# Mutating a minibinder against a MarR family regulator

The target is a MarR family DNA-binding transcriptional regulator from Sphingobacteriaceae.

Target sequence: MIEDKIIRIRSFNRYYTSVIGLLDKQYLNSEFSLTEARIMYELNHHPDGMTAKAIIELLDLDKGYLSRMLQSFEKRKLIEKRQSAYDKRSFYLHLSQKGSAEFSKLNNASVQQLTELLASFTEKEVNELTGHMDAIRNILEKSATKKHD

Starting binder sequence: GSLTHDEFVDRVLDENRHFLKKLERANRRAKAAGTNLNPEEADAAVAEARALFDEAEAKFKAGEHVSREEVYDTHSYIMRVMVDFFN

All structures and binding outcomes here are computer predictions, based on how a model rates the interface, and none is measured.

## The third helix and its tail

The first candidate changes binder phenylalanine 8 to arginine, tyrosine 72 to glutamine, arginine 80 to phenylalanine and asparagine 87 to aspartate. Asn87 hydrogen-bonds to target Arg10 and Asn13, while the others only graze the surface.

It scores below the starting design, which remains the working design. Arg8 and Gln72 find hydrogen bonds to the target backbone, but Asp87 loses those of the asparagine, a loss that may outweigh the gains.

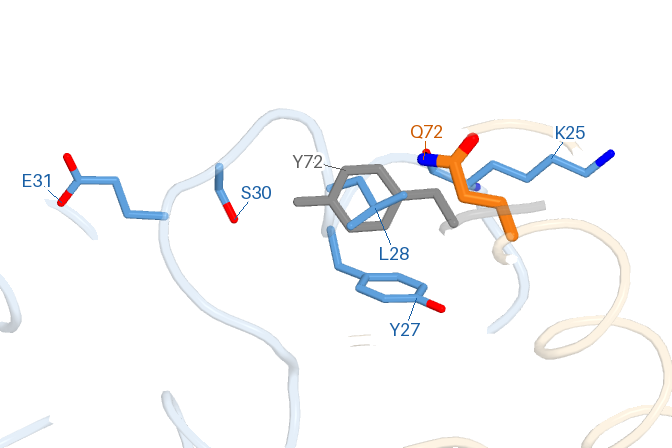
Binder tyrosine 72 to glutamine, with the old side chain gray, the new one orange, and target residues including Lys25 and Leu28 blue. Only one of the repeated predictions is pictured each time, with dashes for its possible hydrogen bonds; the description keeps to bonds found in a majority of the models.

## The middle of the first helix

Next, glutamate 15 goes to valine and phenylalanine 19 to histidine. Glu15 hydrogen-bonds to target Ser33 and rests against target Tyr65; Phe19 brushes target Thr35.

The pair is predicted to be damaging. Val15 still meets Tyr65, but its side chain cannot hydrogen-bond to Ser33, a plausible cost. His19 makes no lasting contact, and salt bridges to target Lys25 and Lys75 disappear.

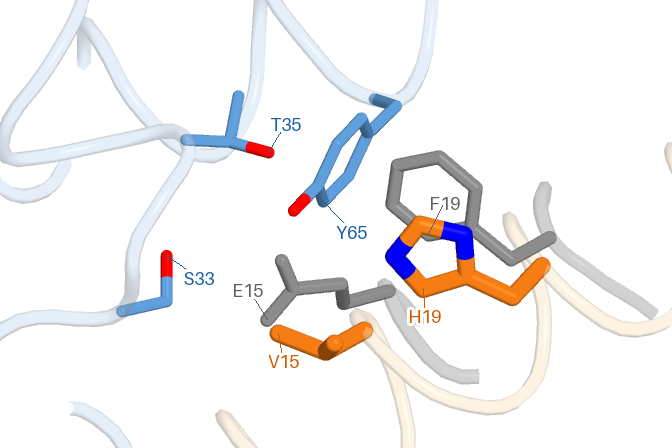
Glutamate 15 to valine and phenylalanine 19 to histidine, beside target Ser33, Thr35 and Tyr65.

Glutamate 15 to valine returns with leucine 3 to tyrosine, arginine 68 to leucine and arginine 80 to lysine. Leu3 lies against target Arg76, and the two binder arginines skim target Glu31 and Leu23, respectively.

This candidate scores far below the working design. It cannot be placed reliably on the target, so no contacts are available to explain the drop.

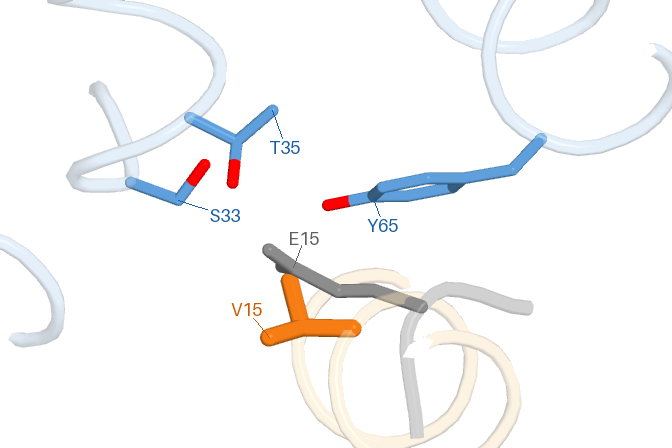
Glutamate 15 to valine, with target Ser33, Thr35 and Tyr65.

Another candidate combines glutamate 15 to valine with glutamate 7 to glutamine, tyrosine 72 to histidine and aspartate 84 to glutamine. Glu7 forms a salt bridge with target Lys75, while Tyr72 and Asp84 make only glancing contacts.

The predicted damage is severe, and the binding geometry is uncertain. Removing three acidic groups may weaken attraction to the target's lysines and arginines.

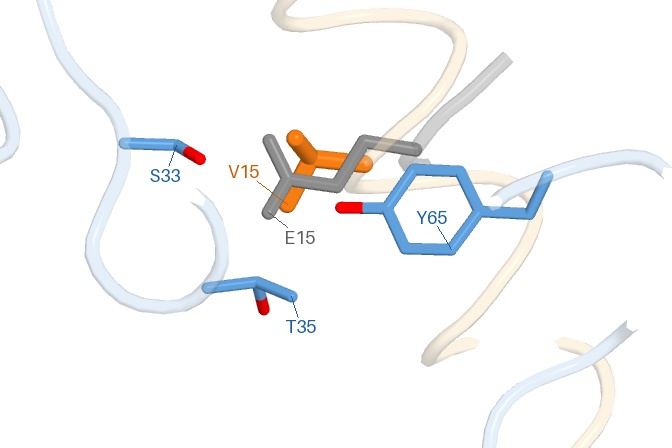
Target Ser33, Thr35 and Tyr65 around the mutation of glutamate 15 to valine.

Now arginine 11 goes to valine, glutamate 15 to aspartate, serine 76 to proline and phenylalanine 86 to tryptophan. Arg11 pairs with target Glu36 and hydrogen-bonds to the backbone of target Glu31. Ser76 bonds to the backbone of target Leu23, and Phe86 grazes target Arg10.

The result scores far lower, with no dependable placement. Aspartate keeps the charge but may be too short to reach target Ser33. Losing Arg11 or putting proline in a helix could matter just as much.

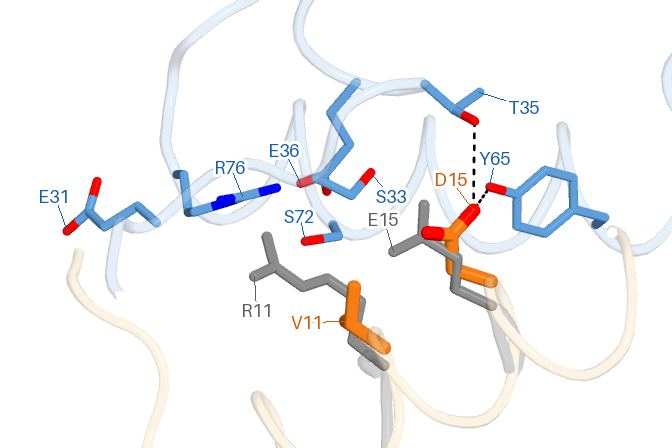
Glutamate 15 to aspartate and arginine 11 to valine, with target Glu31, Ser33, Glu36 and Tyr65.

Arginine 11 to serine comes with aspartate 84 to leucine, altering the partner of target Glu36 and a light contact with target Arg14.

This scores below the working design. Leu84 gains a backbone hydrogen bond to Arg14, but Ser11 holds nothing on the target, suggesting that arginine's reach and charge are useful.

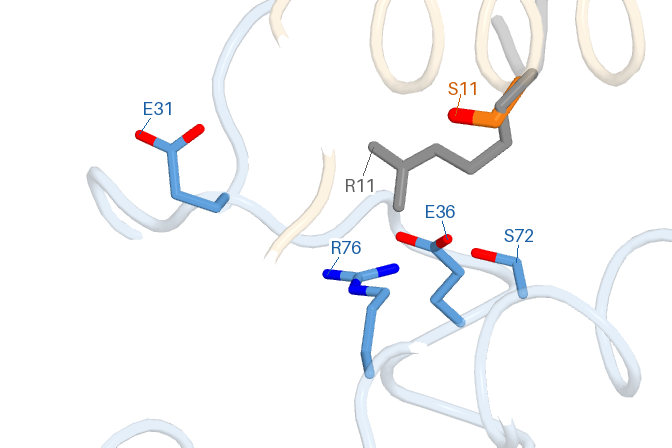
Arginine 11 to serine, near target Glu31, Glu36 and Arg76.

The next mutations are glutamate 15 to phenylalanine and valine 83 to tyrosine. The original residues meet the target at Ser33 and Tyr65, and at Arg14, respectively.

Together they are predicted to be very damaging, and no trustworthy complex emerges. Either ring might crowd its site, and phenylalanine cannot supply glutamate's hydrogen bond.

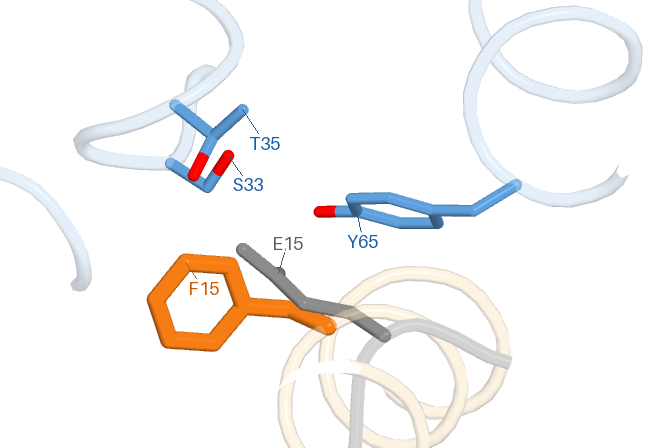
Glutamate 15 to phenylalanine, with target Ser33, Thr35 and Tyr65.

Arginine 11 to asparagine and glutamate 15 to valine change the partners of target Glu36 and Ser33 together.

The candidate scores far below the working design, its position unresolved. Each site has already been mutated without the complex becoming uncertain, so these neighbours on one helical face may back each other up.

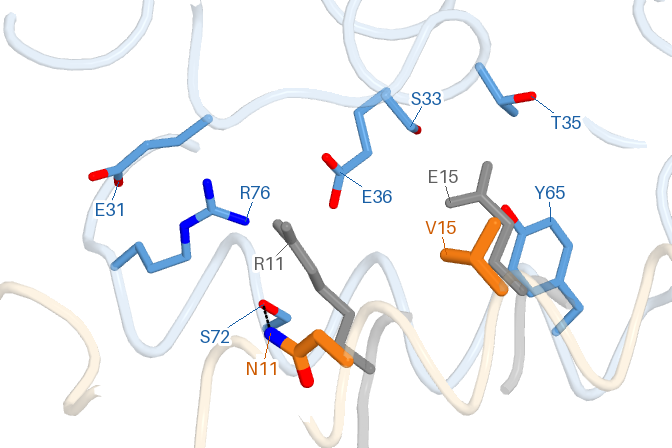
Arginine 11 to asparagine and glutamate 15 to valine, with target Glu31, Ser33, Glu36 and Tyr65.

Glutamate 7 to aspartate shortens the partner of target Lys75, while glutamate 15 to arginine reverses the charge facing target Ser33.

The combination is predicted to be strongly damaging, with no reliable docking. A long cation is probably a poor substitute for a hydrogen-bond acceptor at position 15, though Asp7 may contribute.

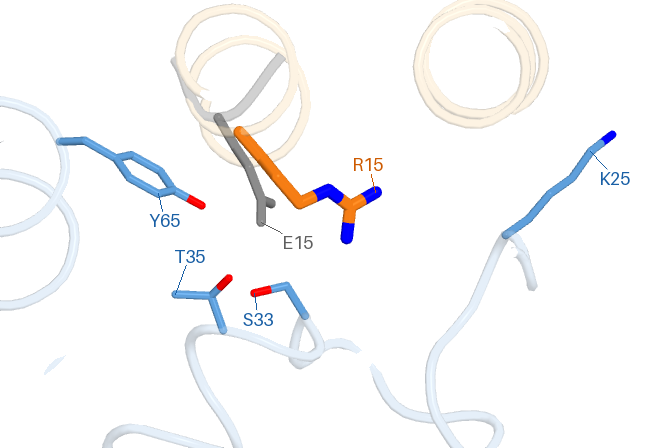
Glutamate 15 to arginine, with target Lys25, Ser33, Thr35 and Tyr65.

## Around target Leu28 and Leu34

On the third helix, tyrosine 72 goes to asparagine and histidine 75 to phenylalanine. Tyr72 brushes target Lys25 and Ser30, and His75 has no consistent partner.

This candidate scores above the working design and replaces it. Asn72 sits against target Leu28 and hydrogen-bonds to its backbone, while Phe75 nestles against target Leu28 and Leu34. A nonpolar ring should suit these leucines, but either mutation could supply the gain.

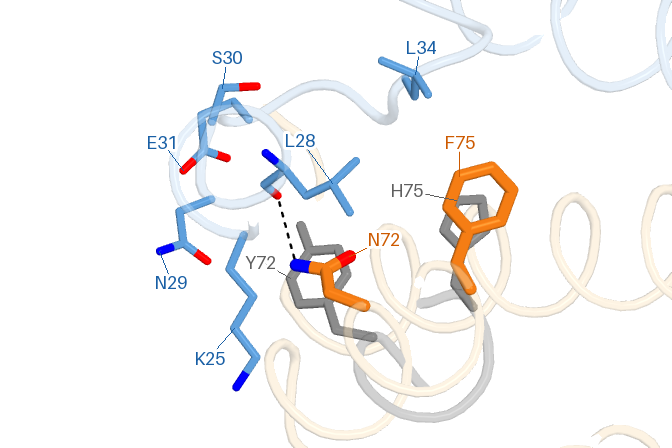
Tyrosine 72 to asparagine and histidine 75 to phenylalanine, beside target Lys25, Leu28 and Leu34.

## Facing target Asp60 to Arg68

From that design, glycine 1 goes to glutamine, arginine 11 to lysine, glutamate 15 to arginine and lysine 22 to serine. Gly1 is peripheral, and Arg11 now lies near the like charge of target Arg68. Glu15 hydrogen-bonds to target Ser33 and Thr35, including the latter's backbone, and Lys22 forms a salt bridge with target Asp60.

The set scores far lower and yields no credible arrangement. Arginine cannot accept glutamate's hydrogen bonds, and removing Lys22's charge probably compounds the loss.

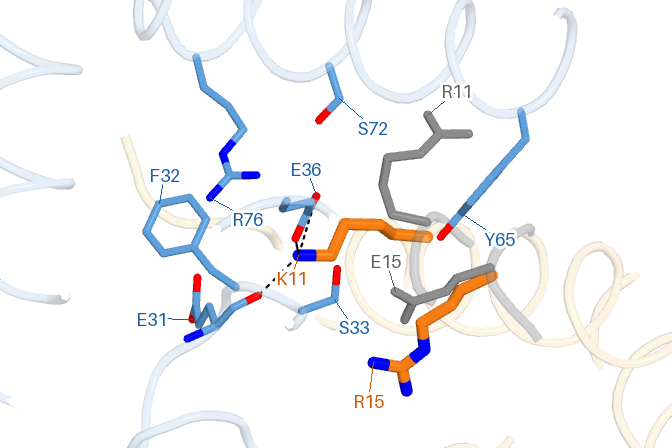
Arginine 11 to lysine and glutamate 15 to arginine, with target Ser33, Glu36 and Tyr65.

Glutamate 15 to lysine is then paired with histidine 18 to valine. His18 lies against target Leu61, Asp62 and Tyr65, sharing that tyrosine with Glu15.

Heavy damage is predicted, and the binder's location is doubtful. Charge reversal and a smaller side chain at position 18 may undermine the same patch.

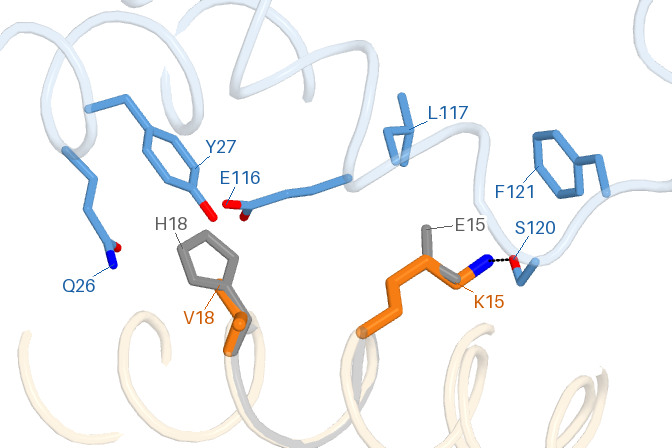
Glutamate 15 to lysine and histidine 18 to valine, with the old binder overlaid on the new pose near target Gln26, Tyr27, Leu117 and Phe121.

The following candidate takes phenylalanine 8 to leucine, arginine 11 to serine, aspartate 14 to alanine and valine 83 to threonine. Phe8 contacts target Glu31, and Val83 target Arg14. Asp14 touches target Tyr65 and pairs with target Arg68, close to binder Arg11.

It scores far below the working design. Ala14 keeps its neighbours but loses the salt bridge, and a new one from binder Asp10 apparently cannot compensate. Leu8 and Ser11 make only faint contact, and Phe75 leaves target Leu34, so the cost may be distributed.

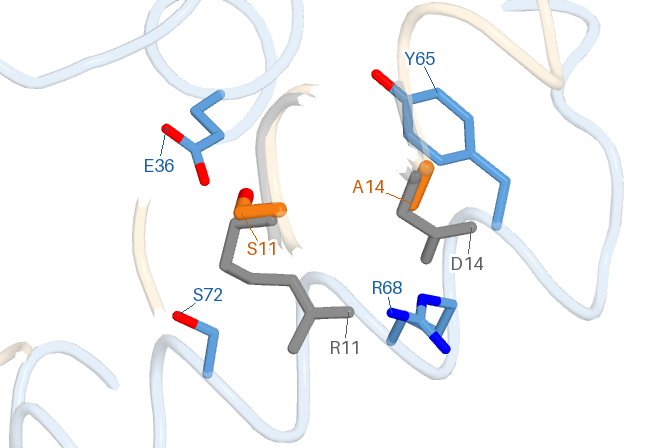
Arginine 11 to serine and aspartate 14 to alanine, beside target Glu36, Tyr65 and Arg68.

## Along target Tyr27 to Thr35

Phenylalanine 19 to tyrosine accompanies asparagine 72 to tyrosine. Phe19 skims target Thr35, and Asn72 bonds to the backbone of target Leu28.

The pair is predicted to be tolerated, scoring about level, and is not kept. Tyr72 trades the hydrogen bond for packing against target Tyr27 and Leu28, perhaps an even exchange, while Tyr19 remains loosely engaged.

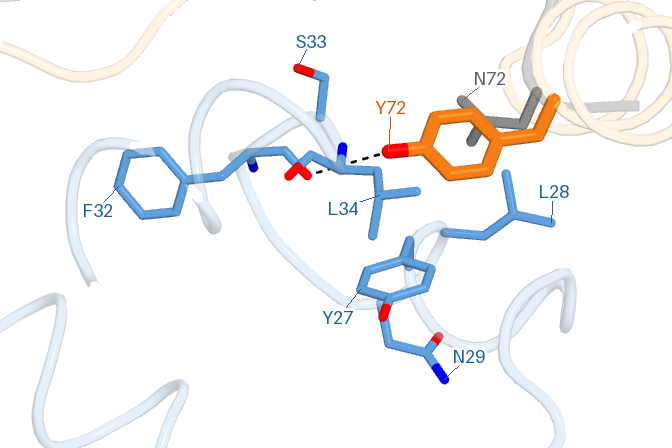
Asparagine 72 to tyrosine, beside target Tyr27 and Leu28.

Phenylalanine 19 to tyrosine appears again, now with valine 12 to isoleucine. Val12 only just reaches target Ser33.

These mutations are predicted to be advantageous, and both enter the working design. The larger Ile12 settles against Ser33 and Tyr19 hydrogen-bonds to target Thr35, although binder Ser76 loses its bond to target Leu23. A closer fit on either side of Glu15 is a plausible explanation.

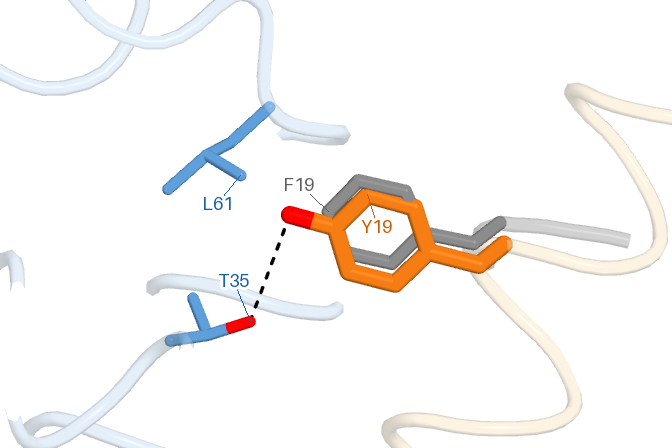
Phenylalanine 19 to tyrosine, beside target Thr35 and Leu61.

## The chain ends and third helix

Next come phenylalanine 75 to isoleucine and asparagine 87 to glutamate. Phe75 leans on target Leu34, while Asn87 engages target Arg10 and Asn13.

The candidate scores below the working design. Ile75 loses Leu34, and Glu87 keeps a backbone hydrogen bond to Arg10 but lets go of Asn13. Either loss could be responsible.

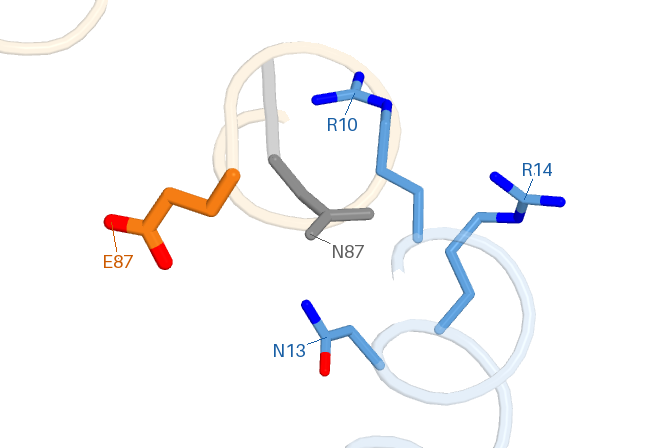
Asparagine 87 to glutamate, near target Arg10, Asn13 and Arg14.

Another set changes leucine 3 to glycine, arginine 29 to lysine, alanine 45 to glycine and phenylalanine 85 to glutamate. Leu3 rests on target Arg76, Phe85 grazes target Arg10, and the others lack stable target contacts.

It scores above the working design and is carried forward. Binder Arg68 gains a salt bridge with target Glu31, and Asp84 lies against target Arg14, while Tyr19 loses its hydrogen bond. None of the new residues makes a firm contact, so the contacts do not clearly explain the gain.

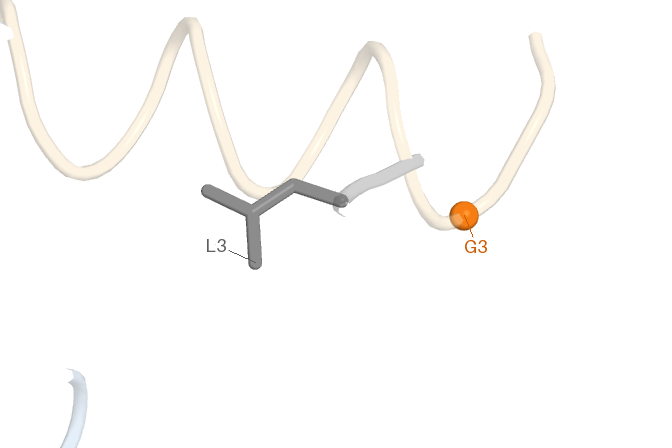
Leucine 3 to glycine, with the old binder overlaid on the new pose and no target residue near enough to draw.

## The interface as a whole

This last candidate is the best overall, scoring far above the start with a confidently predicted interface. It carries Gly3, Ile12, Tyr19, Lys29, Gly45, Asn72, Phe75 and Glu85.

Final binder sequence: GSGTHDEFVDRILDENRHYLKKLERANRKAKAAGTNLNPEEADAGVAEARALFDEAEAKFKAGEHVSREEVNDTFSYIMRVMVDEFN

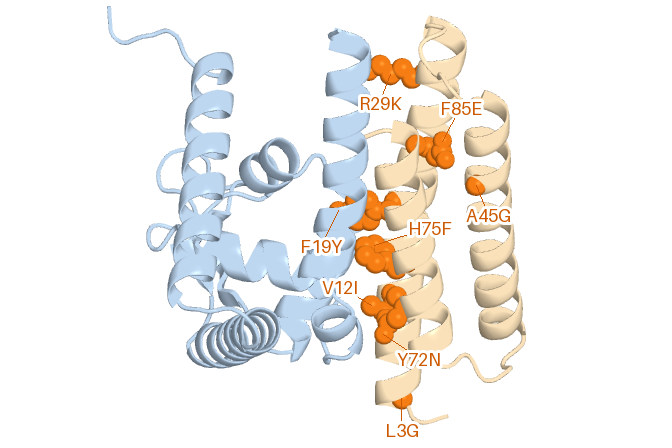
The final complex, with the target pale blue, the binder pale orange and side chains that differ from the start as orange spheres.

On the binder's first helix, the predictions favor glutamate at position 15, accepting hydrogen bonds from target Ser33 and Thr35. Every candidate replacing it scores lower, although none changes it alone. Around it, the favored designs keep complementary charges: Arg11 for target Glu36, Asp14 for target Arg68 and Lys22 for target Asp60. His18 lays a ring against target Tyr65, and Phe8 and Ile12 add nonpolar bulk.

On the third helix, the predictions favor a nonpolar ring at position 75 against target Leu34, with asparagine or possibly tyrosine at 72 beside target Leu28. Val83 and Asp84 meet target Arg14, and a neutral amide at tail position 87 reaches target Asn13. The changes to avoid, judging from these combined mutations, are replacing Glu15, stripping the charges around it, putting proline in the third helix and making position 87 acidic.